An arginine projecting from a helix marked one side of the binding site on the target, a 3'-5' exoribonuclease Rv2179c-like domain-containing protein. Beside it lay a patch of leucine, methionine and phenylalanine. The binder was a 64-residue, three-helix miniprotein. All structures and binding outcomes described here were computed, and none was measured.

Target sequence: MLDIMVDLETLGNKPGCAILSIGAVAFDPVEQKIDDDGFYRVVSRASCKKAKLHEDQDTINWWERQSEAARQVLTDALAKSASPLKDALIDLNMYLTSFGPAKKIRIWGNGADFDNAILCLCYQAAGVQMPWDFWNNRCFRTLKNLAPQIKVGRSGTYHNALDDARTQADHALKIFALMGNRMNLSNGATT

Starting binder: SETLGEVLEASLRNLAADGGTRRESEMMLEIFIEWGEPHLTREAYERETAEFRRVFDRFMEENR

Predicted structure:
């Protein structure tokens, strides 16, 4: 499982913004497997500020309009138990590299211009080595357009960043299963 | 039945309708090429990737 779906909860919508949480889950499109555990960390809001990451006021206002359950991550990010940004990224690196060599890791965001770019700037701001190569960034938003007929519903209940990453990975597995079947038919047609 | 090149063209059309950029269209092509390698025989891979690039170039020309 060298593909990892990442989802972020953020205080902005551009690279260089602060993050509230990181969800990640490894999956294997070829073997049709998804990691049962995944990775979840709530990031200390104070540590992002110390790293000079930006907070966007429109994004903060958006959070204020969310349900009480959804806003729990804001409360958790202010708690002393929240992970400093640097520690959260070191722990994320341990999760990512537990599945194989860093050079083969592919990181999926929704989209890559959002999650991957924001996360990359978090690594830079914290002085932590990003373990994957930037050309291994992948875009789940792009992938969805391969098979828009495939739908994956979400409950009306709040889902944290790991729950969302897992839902996106399950959706990606369905798309890749369809693609794999089409690839197999092409092999048969040419023999 | 639908060829892989036809699936790619439909995917590019869906992406364009969704407001996708040229960079995102390039990523769609990369998805097809990258995921063809572990699933296609060597002969089929060479044939299909040539077709993918031809389909991509034609689509980009026609949808400038």

Each step mutated the current lead, initially the starting binder, and was compared with it.

Step 1 introduced E24Y/I31T into the binder's second helix, where Glu24 formed a salt bridge with target Arg141 and Ile31 packed against target Leu143. The pair was predicted to be highly detrimental to binding, and no reliable complex emerged. Loss of the charge pair, a polar threonine on a hydrophobic surface, or both could have been responsible.

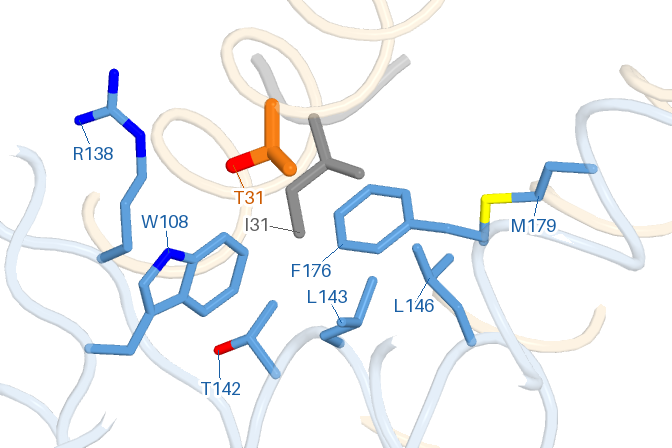
I31T near target Leu143, Leu146 and Met179, with the old side chain gray, the new one orange and target residues blue. Only one of the repeated predictions is pictured each time, with dashes for its possible hydrogen bonds; the text counts only contacts that most of the models share.

Step 2 made V7E/W35M. Val7, in the first helix, grazed target Arg182, while Trp35, in the second, lay against target Pro29, Val30, Phe176 and Met179. The predicted effect on affinity was strongly negative. The variant could not be placed with confidence, so the effects of the added charge and the lost ring remained unresolved.

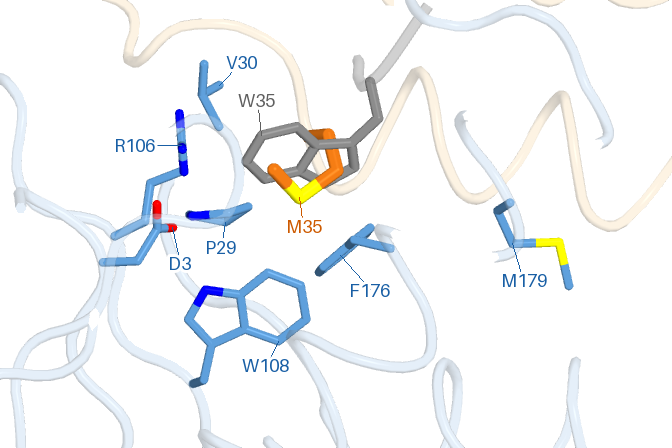
W35M near target Pro29, Val30, Phe176 and Met179.

Step 3 tested A44V in the third helix, where alanine only brushed target Asn187. The binder was now expected to bind more readily, and this variant became the current lead. Val44 lightly touched target Ser186 and Asn187, while binder Glu48 lost its hydrogen bond to Ser186. These contacts did not clearly explain the gain.

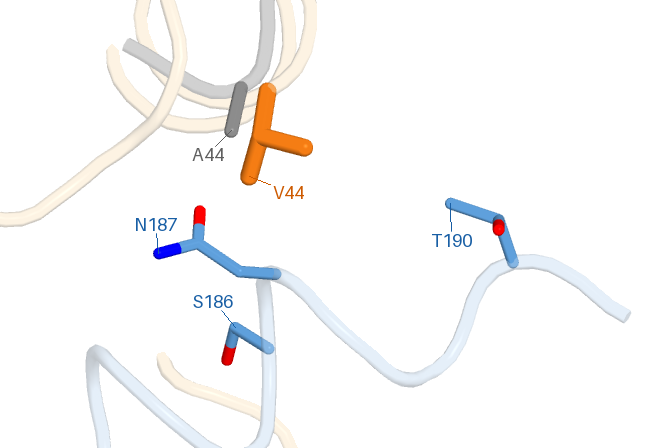
A44V near target Ser186 and Asn187.

Step 4 combined N14S/L40Y. Asn14, in the first helix, hydrogen-bonded to the backbone of target Asn145 and contacted Pro148; Leu40, in a loop, rested on target Met183. Against the current lead, the variant ranked far lower for predicted binding. Ser14 still bonded to Asn145 but no longer reached Pro148, Tyr40 contacted Asn187 instead of Met183, and binder His39 lost its backbone hydrogen bond to Asn187. The larger ring may have unsettled the loop, although the serine could also have contributed.

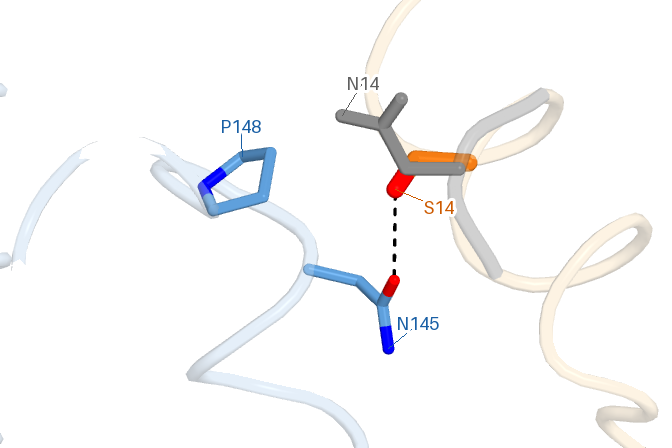
N14S near target Asn145 and Pro148.

Step 5 introduced W35Q/E43A. Trp35 spanned target Pro29, Val30, Phe176, Met179 and Met183, whereas Glu43, in the third helix, made no persistent target contact. The pair was predicted to boost affinity and was carried forward. Gln35 retained Phe176, Met179 and Met183, and Ala43 stayed clear of the target. The tryptophan ring thus appeared dispensable, though neither mutation could be credited alone.

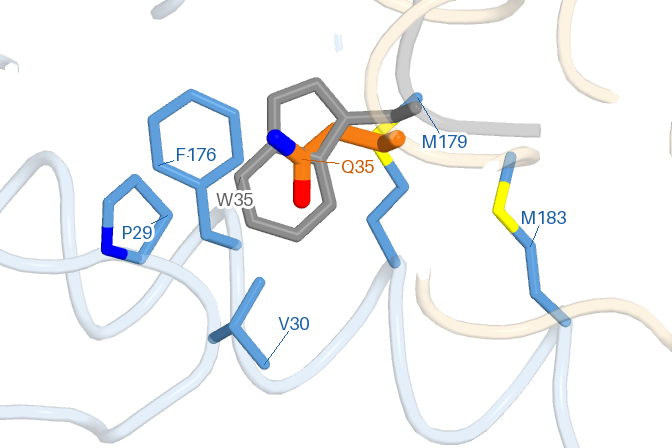
W35Q near target Val30, Phe176, Met179 and Met183.

Step 6 made L4Y/T41L. Leu4, in the first helix, sat against target Arg182, Met183 and Ser186; the loop residue Thr41 touched target Asn187 and hydrogen-bonded to it through the backbone. According to the prediction, the pair probably impaired binding severely, leaving no dependable pose. Tyrosine may have crowded the space around Met183, or leucine may have altered the loop's shape.

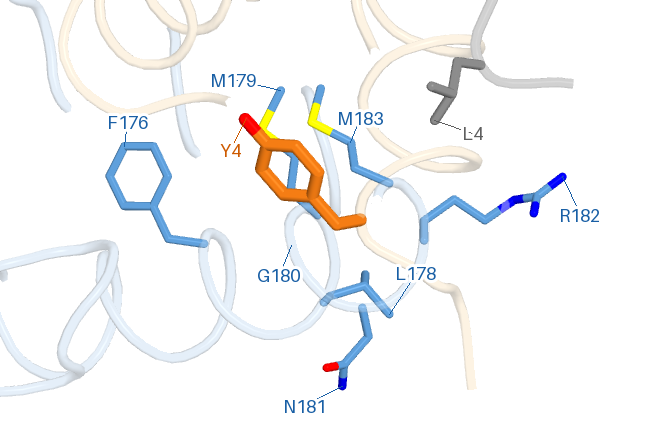
L4Y, overlaid on the lead's pose, near target Arg182 and Met183.

Step 7 tested N14P/T41S, replacing the binder's hydrogen-bond partners for target Asn145 and Asn187, respectively. These mutations were predicted to be very harmful to binding, and the binder's position became uncertain. Proline lacks both a backbone NH and a hydrogen-bonding side chain, so it plausibly disturbed the first helix and its link to Asn145. An effect of Ser41 could not be excluded.

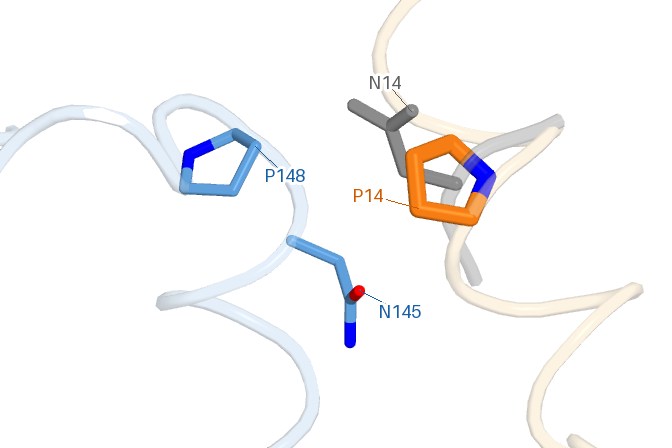
N14P, overlaid on the lead's pose, near target Asn145 and Pro148.

Step 8 combined V7Y/P38L. Val7 made only marginal contact with target Arg182, and Pro38, late in the second helix, touched target Val30. The computed effect on affinity was beneficial, making this the current lead. Tyr7 packed against Leu146 and Arg182 and hydrogen-bonded to the Leu146 backbone, while Leu38 kept the Val30 contact. Binder Ser11 also met Leu146, and Gly19 gained a backbone hydrogen bond to Arg141, although Glu24 lost a bond to Thr142 and Ile31 its contact with Trp108. The ring probably filled space that valine had left open, but Leu38 may have helped too.

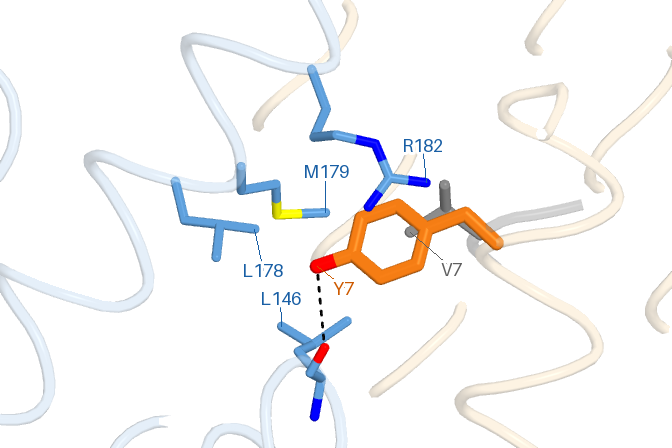
V7Y near target Leu146, Leu178, Met179 and Arg182.

Step 9 introduced S11F/D18S into the first helix. Ser11 lay against target Leu146, and Asp18 engaged target Arg141 through a salt bridge and a backbone hydrogen bond while also bonding to Asn145. The binder was now expected to bind far less readily, and no credible complex was obtained. Phenylalanine may have been too bulky beside Leu146, and serine could not replace the aspartate's charge.

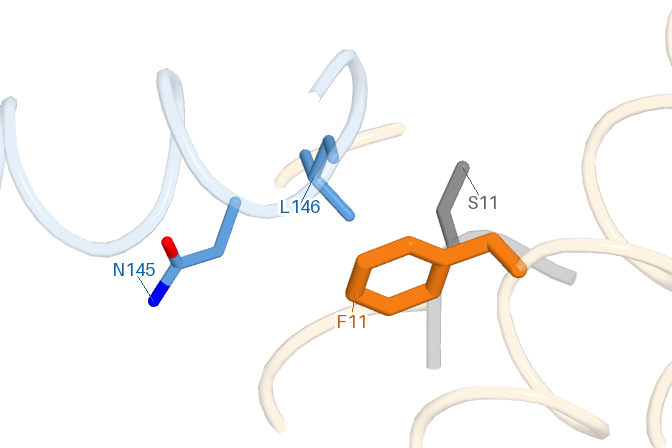
S11F near target Asn145 and Leu146.

Step 10 tested H39W at the end of the second helix. His39 contacted target Gly180 and Met183 and made a backbone hydrogen bond to Asn187. The variant ranked about equally with the current lead for predicted binding and was not adopted. Trp39 kept the same contacts, suggesting that either ring could cover this surface.

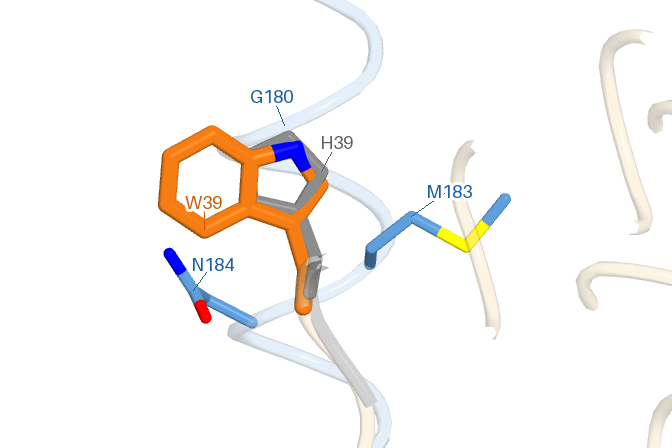
H39W near target Gly180, Met183 and Asn184.

Step 11 made Y7D/T41V, replacing the ring between target Leu146 and Arg182 and the threonine beside target Asn187. The pair was predicted to reduce affinity sharply and yielded no trustworthy pose. As with glutamate earlier, an acid at position 7 may have suited the hydrophobic surroundings poorly despite the nearby arginine. Valine at position 41 preserved threonine's shape but removed its hydroxyl, another possible cause.

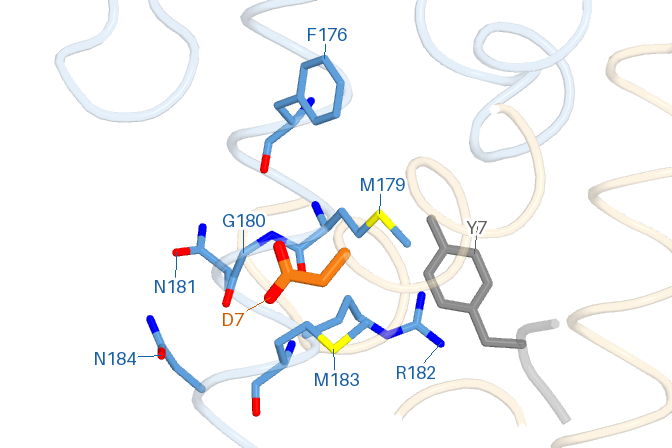
Y7D, overlaid on the lead's pose, near target Met179, Arg182 and Met183.

Step 12 combined Y7V/L15S in the first helix, where Tyr7 contacted target Leu146 and Arg182, and Leu15 covered target Thr142 and Asn145. Modelling indicated that this probably impaired binding, and it was dropped. Val7 reached only Arg182, and Ser15 scarcely met Asn145. Binder Asp18 and Gly19 lost their bonds to Arg141, while Met27 gained contact with target Arg138 and Cys139. The smaller side chains seemed to loosen the first helix's hold.

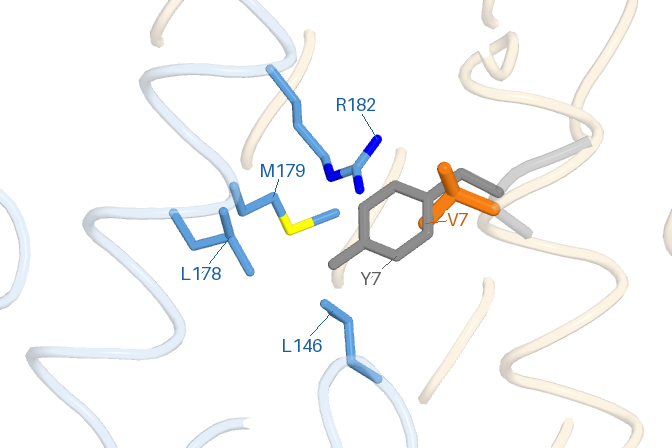
Y7V near target Leu146, Leu178, Met179 and Arg182.

Step 13 introduced F32L/F52R. Phe32, in the second helix, packed against target Leu146 and Met179; Phe52, in the third, only skimmed target Met183. The mutations were predicted to be severely detrimental, with no well-defined complex. Leucine may have underfilled the hydrophobic patch, or arginine may have disrupted the binder's own packing.

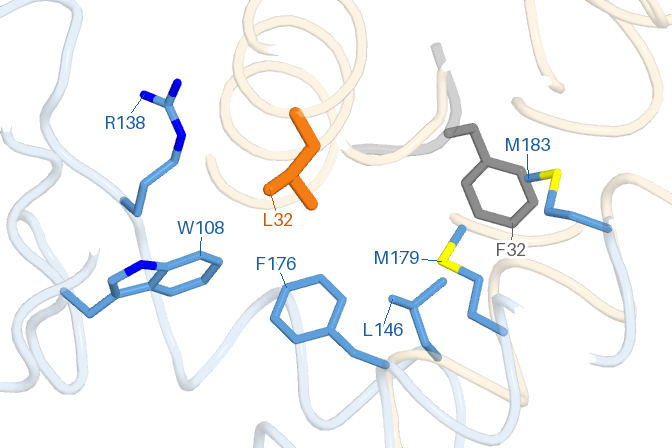
F32L, overlaid on the lead's pose, near target Leu146, Phe176 and Met179.

Step 14 tested Y7F/L38V, removing the hydroxyl from the ring bonded to the target's Leu146 backbone and shortening the leucine on target Val30. Little effect on affinity was expected from the calculation, and the current lead was retained. Phe7 lost the hydrogen bond but packed against Leu146, Leu178, Met179 and Arg182, while Val38 hardly reached Val30. Aromatic packing at position 7 therefore seemed to matter more than the hydroxyl.

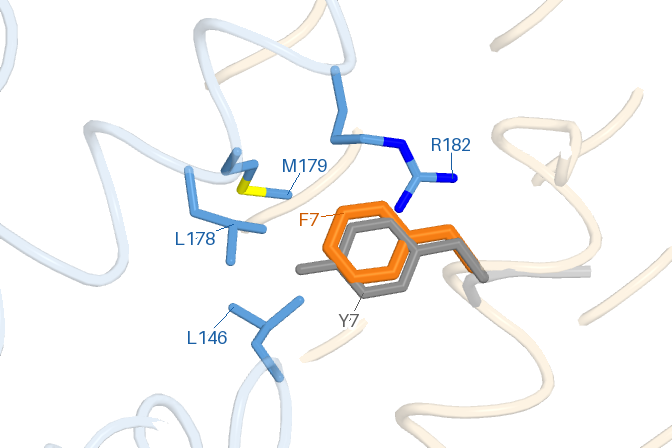
Y7F near target Leu146, Leu178, Met179 and Arg182.

Step 15 made E24L/F32W, altering the salt bridge to target Arg141 and the ring on target Leu146 and Met179. The binder was now predicted to bind much less readily and had no convincing placement. Position 24 had again lost its charge, and tryptophan may have overfilled a space that suited phenylalanine.

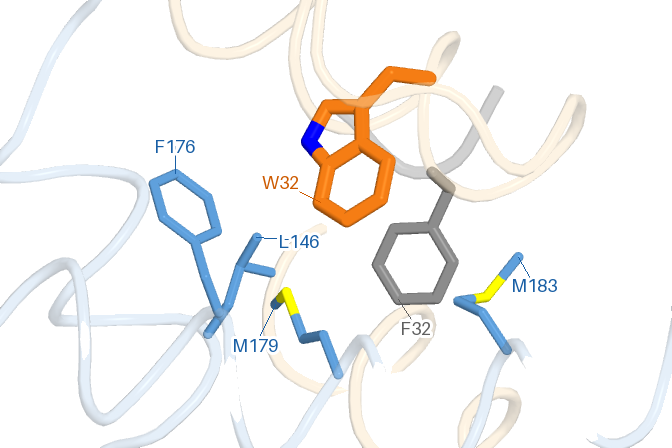
F32W near target Leu146, Phe176, Met179 and Met183.

Step 16 combined E2D/E24I. Glu2, near the binder's N terminus, formed a salt bridge with target Arg182, as Glu24 did with Arg141. The variant ranked far below the current lead for predicted binding, without a reliable pose. Aspartate kept its charge with less reach, whereas isoleucine removed it. Every uncharged replacement of Glu24 had fared badly, pointing to that salt bridge, although none was tested alone.

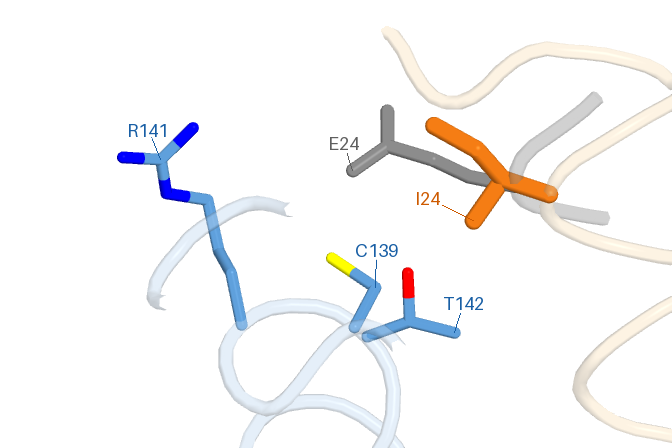
E24I near target Cys139, Arg141 and Thr142.

The best design was the lead from step 8, carrying V7Y/W35Q/P38L/E43A/A44V. It had a confidently modelled interface and ranked far above the starting binder for predicted binding.

Final binder: SETLGEYLEASLRNLAADGGTRRESEMMLEIFIEQGELHLTRAVYERETAEFRRVFDRFMEENR

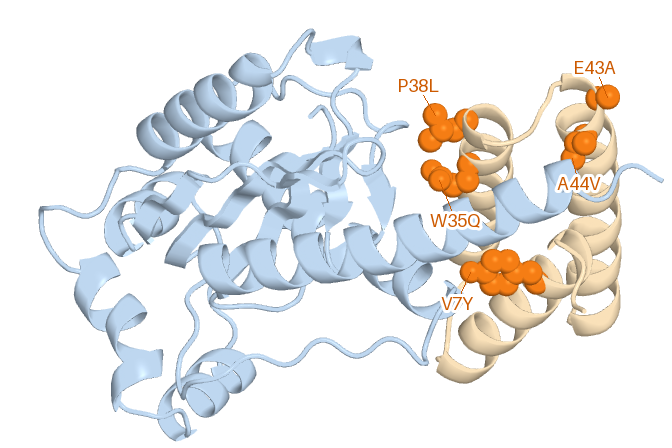
The final complex, with the target pale blue, the binder pale orange and side chains differing from the start as orange spheres.

Overall, the predictions favored hydrophobic packing flanked by charge pairs and hydrogen bonds, though most evidence came from paired mutations. Target Arg141 was best served by acidic binder residues at positions 18 and 24, while Glu2 and Glu34 paired with target Arg182 and Arg138. The target's Leu143, Leu146, Met179 and Met183 suited an aromatic ring at binder position 7, phenylalanine at 32, and aliphatic side chains at 4, 31 and 40. Binder Asn14 and Leu15 met target Asn145, Thr41 met Asn187, and valine was preferred to alanine at 44. Positions 35, 38 and 39 allowed some variation. The predictions argued against acids at position 7, bulky rings at 4, 11 or 40, proline at 14, resizing Phe32, replacing Thr41, and removing the charges facing Arg141.